# Editing a minibinder against a Planctomycetaceae oxidoreductase molybdopterin-binding domain-containing protein

The surface covered by this 66-residue minibinder combined strands, loops and helical segments, with leucine, phenylalanine, tryptophan and proline side chains lying among acidic ones. It belonged to an oxidoreductase molybdopterin-binding domain-containing protein from Planctomycetaceae. All structures and binding effects described here were computed, and none is an experimental finding.

Target sequence: MSSSLTICGTIGEPVQLTATELSQLPEAWQVRDLATVVPGREGAAIRLSALLDAFPPTEGATHITLHASRDGFAASLPMEAVRDVGLLVYEQNAAPLTAERGGPFRFLIENAAPCKTAELDACANVKFVDRIEYSRGPGADTR

Starting binder: RVVRLDFSFRLFLRAAIEATRRGEMDAEEFRTLVAYFSRGGSEFEAKSPREVELLEAINRRARELQ

Predicted starting complex, target first:
């Protein structure tokens, strides 16, 4: 049974995409070999900018919130600050992420600052992501 | 010409992903159409015969997926 990424909040139609469906989005949006952009990381990801462009928020949205529902964890980030450096990892070893690998999805920020040193820092590298929520201001943040 | 989304956005999206994978829809067409319908629209004003044909094919495929 495949887990889905949910995109919700201030959006017209809520979106659900499996890892397979994410892997089938246009090639130009993919990072097929994560190591090329995040040294030491394996797997495949889709660029956050592509998700934001294909599934845009309604007018006035300013933030995204990454939810790891299994842990009650959330990190809320300014959308414009993160859009070009965010990556959503959906695959490793040619398969969807297992829980041991931080599945169902992982969020990574390219060149993130050390955790607790900036708004876009390694604390916003979120494991166990299952939901991205758009909002017209800061959303939930358990960091 | 106005082409109507006959099925849920979820089914439309699945059919559009398949069309893109098969090379029948390019990335710009995908982004444009998907972004439009993801905002809650149900009717698209197609400006070319290409757009009409594409949307009608996607609707047929969505019907088959359900």
């Amino acid at each position: 049974m495949s887990s889905s990424l949910t995109i919700c909040g201030t959006i017209g139609e809520p979106v659900q995409l499996t890892a397979t469906e994410l892997s089938q989005l246009p090639e130009a949006w993919q990072v097929r070999d994560l190591a090329t952009v995040v040294p030491g990381r394996e797997g495949a990801a889709i660029r956050l900018s592509a998700l934001l462009d294909a599934f845009p928020p309604t007018e006035g949205a300013t933030h995204i919130t990454l939810h790891a529902s299994r842990d009650g964890f959330a990190a809320s980030l300014p959308m414009e600050a993160v859009r070009d450096v965010g990556l959503l990892v959906y695959e490793q070893n040619a398969a969807p992420l297992t829980a041991e690998r931080g599945g169902p999805f992982r969020f990574l920020i390219e060149n993130a600052a050390p955790c607790k040193t900036a708004e876009l820092d390694a604390c916003a590298n979120v494991k166990f992501v299952d939901r991205i929520e758009y909002s017209r201001g800061p959303g939930a943040d358990t960091r | 010409r106005v082409v109507r989304l006959d099925f849920s956005f979820r089914l439309f999206l699945r059919a559009a992903i398949e069309a893109t994978r098969r090379g029948e829809m390019d990335a710009e067409e995908f982004r444009t159409l998907v972004a439009y319908f993801s905002r809650g629209g149900s009717e698209f004003e197609a400006k070319s015969p290409r757009e009409v044909e594409l949307l009608e094919a996607i609707n047929r495929r969505a019907r088959e997926l359900q």

The binder's first helix laid F9, L13 and I17 across target E13, F55, L17 and L25. Its second helix set F30, R31 and V34 against target P26, W29, D53 and F55. Each mutant was made from, and compared with, the best design so far, called the working design.

## R10Q

R10Q left predicted binding essentially unchanged and was not kept. In the first helix, arginine had formed a salt bridge with target E21 and a hydrogen bond to the backbone of target Q16. Glutamine kept the hydrogen bond and rested against Q16, suggesting that the salt bridge was dispensable.

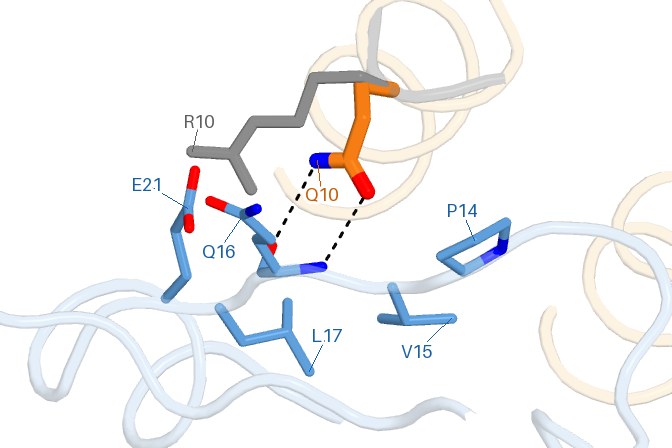
R10Q, with the old side chain in gray, the new one in orange, and target P14, V15, Q16, L17 and E21 in blue. Only one of the repeated predictions is pictured each time, with dashes for its possible hydrogen bonds; the discussion ignores those that don't recur across predictions.

## R21V

Predicted affinity increased with R21V, which entered the working design. Both side chains touched target Q24 from the first helix, so the contacts did not explain the gain. A compact valine may have offered that contact with less flexibility to lose.

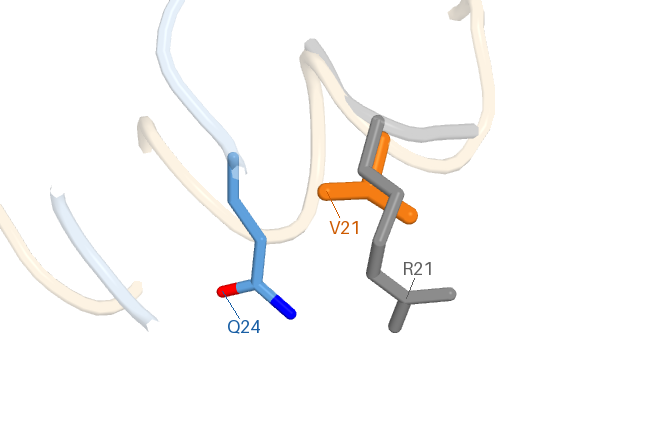
R21V beside target Q24.

## F9L+R39L

F9L+R39L scored below the working design and was dropped. In the first helix, L9 kept target E13 but exchanged F55 for G12, while in the second, L39 met target P56 as arginine had. The binder shifted: its R10 and L13 reached target E13, and its R14 hydrogen-bonded to the target Q16 backbone. Meanwhile, binder L13 left target F55, and binder I17 left target E21 and Q24. The lost packing may have outweighed the gains, but neither edit could be blamed alone.

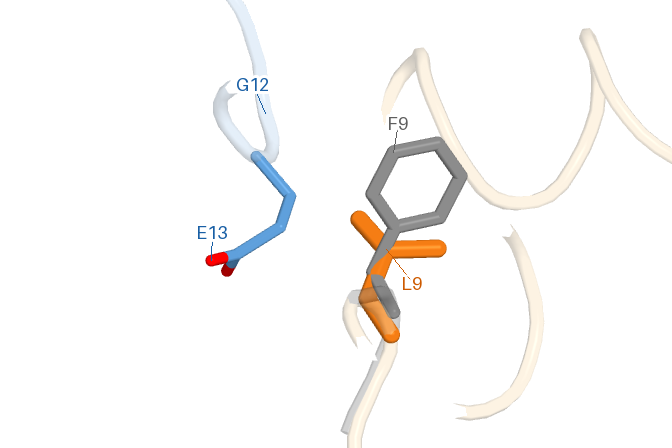
F9L near target G12 and E13, with the old binder laid onto the new pose.

## R10A

Computed binding held about level with R10A, and arginine stayed. In the working design's model, R10 only grazed target Q16, and alanine made no lasting contact. As with glutamine, this suggested that the side chain contributed little.

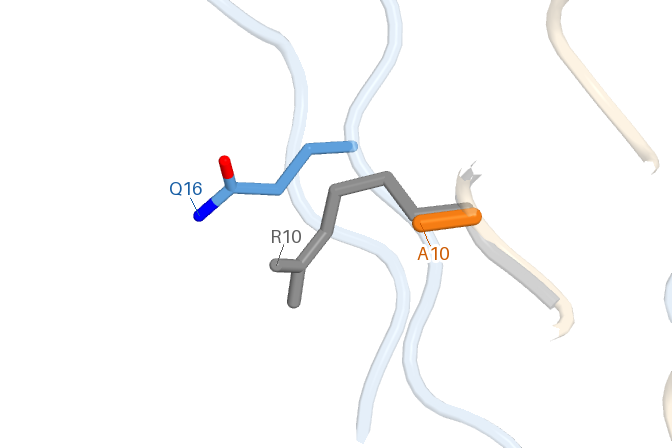
R10A beside target Q16.

## I17W

I17W was predicted to impair binding severely and was discarded. Isoleucine in the first helix had fitted against target E21, Q24 and L25. With tryptophan, the binder could not be placed reliably, perhaps because the large ring did not fit that space.

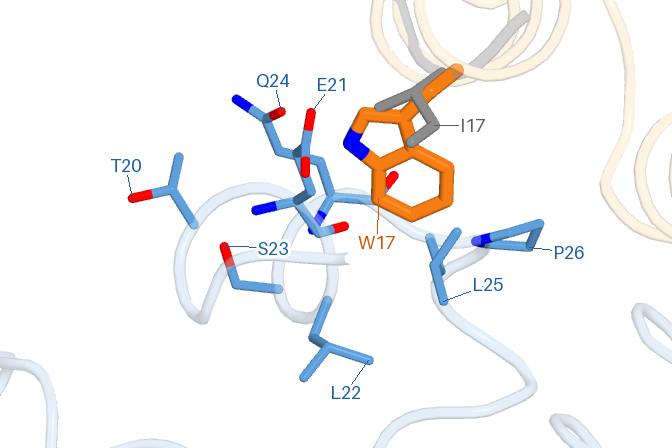
I17W laid onto the earlier design's pose, near target E21, Q24, L25 and P26.

## L13A+F30I

Predicted affinity decreased sharply for L13A+F30I, so neither edit was kept. Binder L13 had touched target F55, while F30 in the second helix had covered target L25, P26 and W29. The mutant had no dependable binding position. Shrinking both side chains probably removed too much hydrophobic surface, though their shares could not be separated.

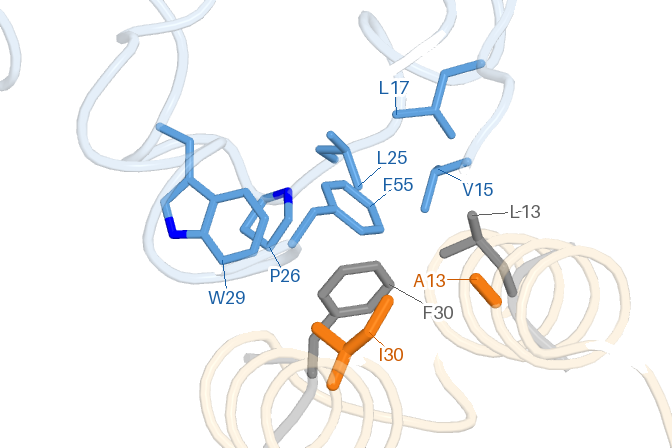
L13A+F30I among target V15, L17, L25, P26, W29 and F55.

## G40R

G40R scored about level with the working design and was not adopted. This loop glycine had only brushed target E13. Arginine lay against target G12 and E13 and hydrogen-bonded to the G12 backbone. The cost of ordering a long side chain may have cancelled those additions.

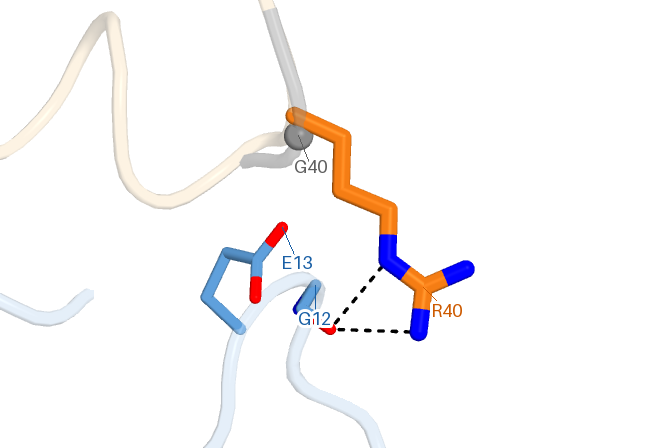
G40R beside target G12 and E13.

## I17P

With I17P, computed binding went down steeply, and isoleucine was retained. Its packing against target E21, Q24 and L25 gave way to an uncertain placement of the whole binder. Proline lacks the backbone hydrogen-bond donor a helix needs and probably distorted the first helix.

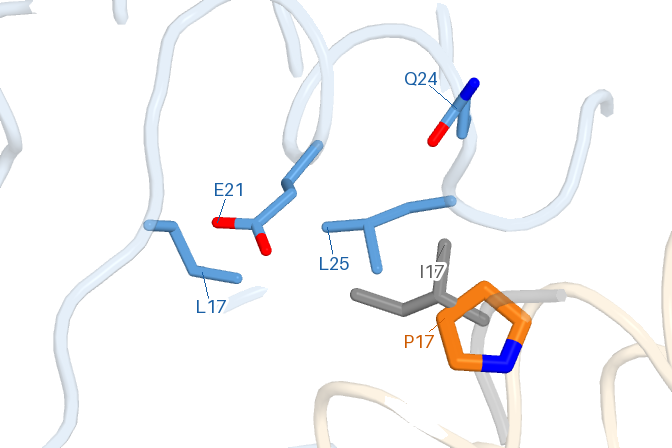
I17P laid onto the earlier design's pose, near target L17, E21, Q24 and L25.

## F9I

F9I reduced predicted binding and was set aside. Phenylalanine had spanned target E13 and F55, whereas isoleucine reached only E13. A new hydrogen bond from binder R39 to the target P57 backbone did not compensate. Isoleucine branches close to the backbone, which may have suited this helical site poorly.

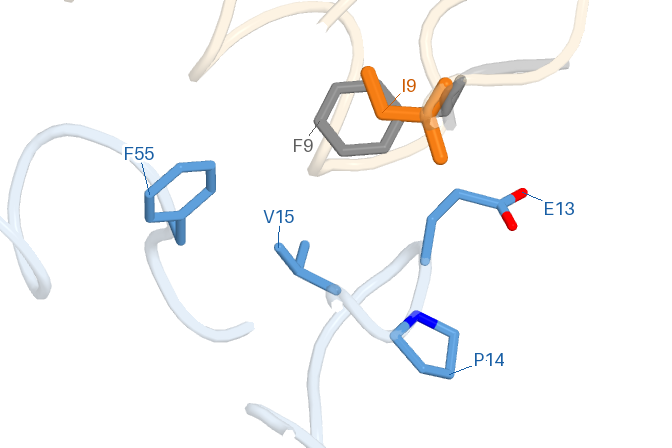
F9I with target E13, P14, V15 and F55.

## I17H+F37R

The mutant I17H+F37R scored far below the working design and was not carried forward. Binder I17 had nestled against target E21, Q24 and L25, while F37 in the second helix had only skimmed target E13. No reliable arrangement of the complex emerged. Earlier results at position 17 cast suspicion on the polar histidine ring, but this pair alone could not settle the cause.

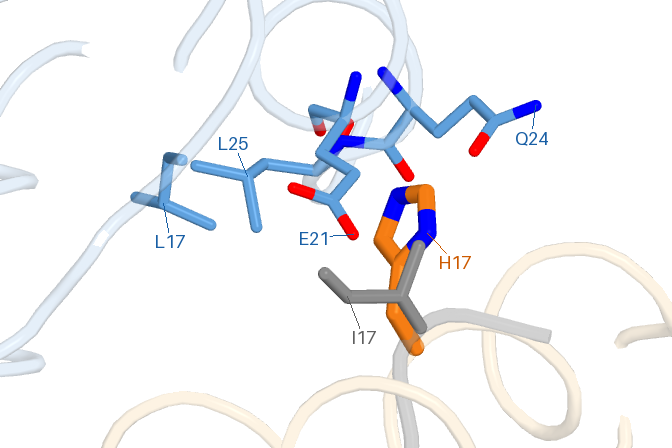
I17H laid onto the earlier design's pose, near target L17, E21, Q24 and L25.

## L13M

Predicted binding was greatly reduced by L13M, so leucine stayed. Methionine preserved the contact with target F55 and also reached target L17, while binder A35 lost its packing against target A54. These small differences did not explain so large a drop, although leucine's branched, less flexible shape may have mattered.

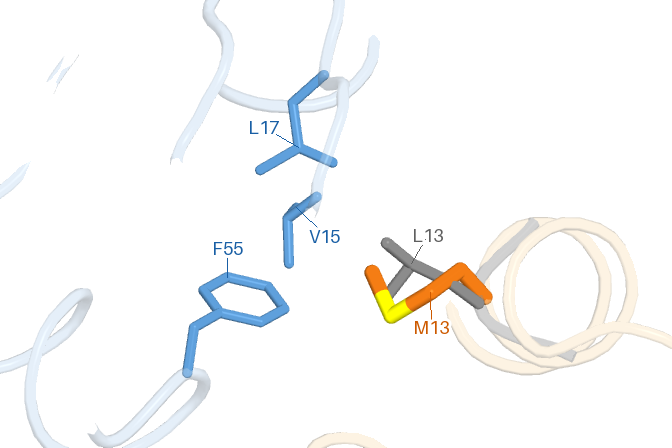
L13M with target V15, L17 and F55.

## F9T

F9T caused a large decrease in predicted affinity and was discarded. Threonine touched and hydrogen-bonded to target E13 but gave up F55. Elsewhere, binder R10 formed a salt bridge with target E21, and binder S38 met target F55. Threonine branches like isoleucine but is smaller and polar, which may explain why it fared worse.

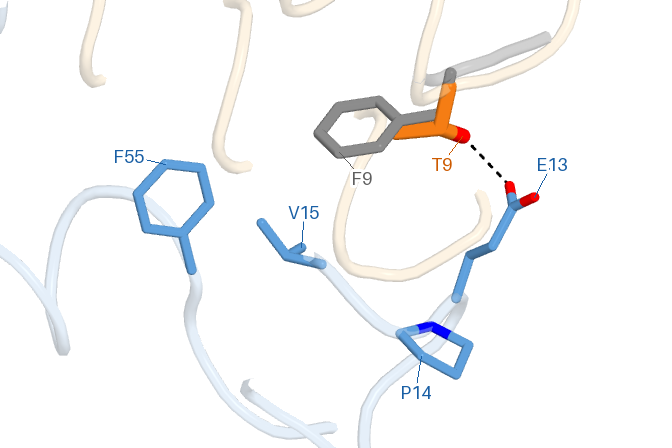
F9T with target E13, P14, V15 and F55.

## R31N

Computed binding went down sharply with R31N, leaving the working design as it was. From the second helix, arginine had lain against target W29 and D53. Asparagine kept D53 and hydrogen-bonded to the target A54 backbone, but lost W29. A long, positive side chain probably suited the neighbouring aromatic ring and acid better.

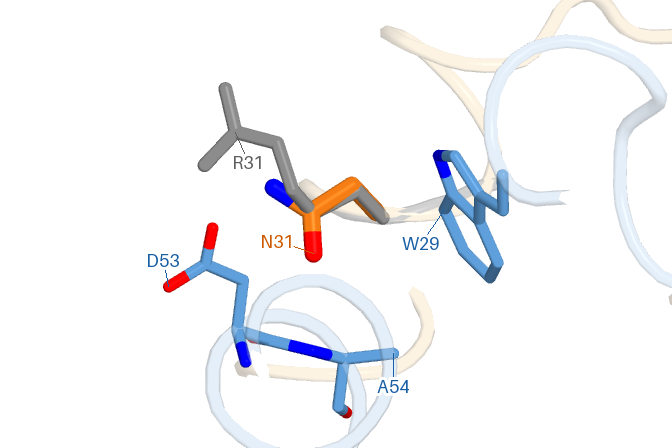
R31N with target W29, D53 and A54.

## F37R

F37R alone was predicted to improve binding and joined the working design. Like phenylalanine, arginine hardly reached target E13. Elsewhere, binder F9 gained target V15 and binder A27 gained target W29, while binder A35 lost target A54. The benefit may have come from subtle repacking or from positive charge near an acidic surface. This result also pointed to I17H as the cause of the earlier pair's drop.

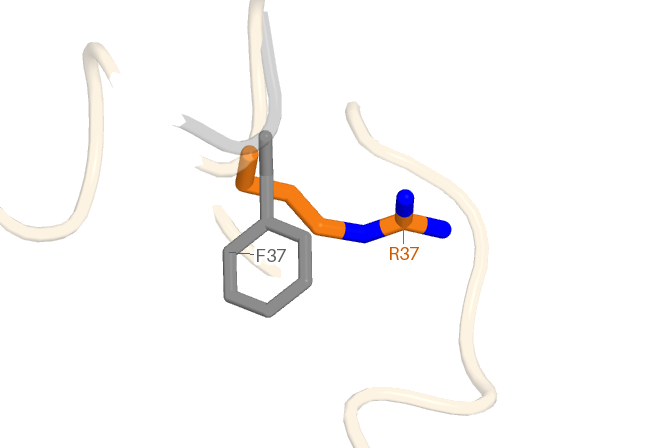
F37R, with no target residue close enough to be drawn.

## F9L+A35S

Predicted affinity increased with F9L+A35S, and both edits were kept. Leucine retained target E13 but gave up V15 and F55. In the second helix, serine touched target A54 as well as P56, which alanine had already reached. Binder R37 now formed a salt bridge with target E13, and binder S38 met target F55. Closer engagement of the second helix may have offset the lost ring, but neither edit was tested alone.

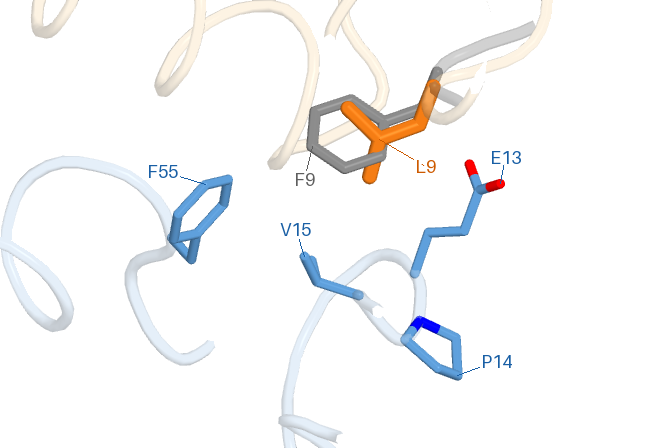
F9L with target E13, P14, V15 and F55.

## S35R

S35R scored below the working design, and serine stayed. Arginine kept target P56 and hydrogen-bonded to the target D53 backbone, but no longer rested against A54, whose backbone instead bonded to binder S38. The position seemed to suit a small side chain, despite these added hydrogen bonds.

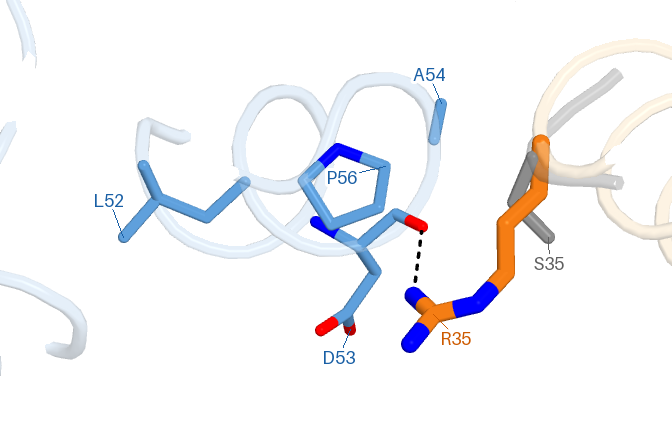
S35R with target L52, D53, A54 and P56.

## The final design: F9L+R21V+A35S+F37R

The best design carried F9L+R21V+A35S+F37R. It scored far above the starting binder, and its interface was predicted with confidence.

Final binder: RVVRLDFSLRLFLRAAIEATVRGEMDAEEFRTLVSYRSRGGSEFEAKSPREVELLEAINRRARELQ

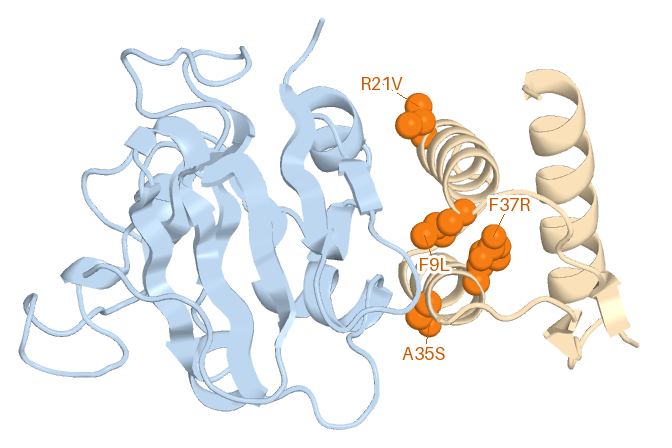
The final complex, with the target in pale blue, the binder in pale orange and side chains that differ from the start as orange spheres.

## What the predictions favored

The predictions favored a hydrophobic centre: binder L13 against target L17 and F55, binder I17 against target E21, Q24 and L25, and binder F30 against target L25, P26 and W29. Shape appeared to matter, with leucine preferred at position 13 and isoleucine at 17, although F30 was only changed as part of a pair. Binder T20, A27 and V34 added packing but were never edited.

Around that centre, the models favored arginine at binder position 31, beside target W29 and D53, and at 37, near target E13. Compact side chains suited binder positions 21 and 35. Position 9 accepted phenylalanine, or leucine in the company of S35 and R37, while the edits tried at 10 and 40 made little difference.

The predictions argued against rings or proline at binder position 17, methionine at 13, isoleucine or threonine at 9, asparagine at 31, arginine at 35, and shrinking 13 and 30 together. New hydrogen bonds repeatedly failed to improve predicted binding when close packing was lost.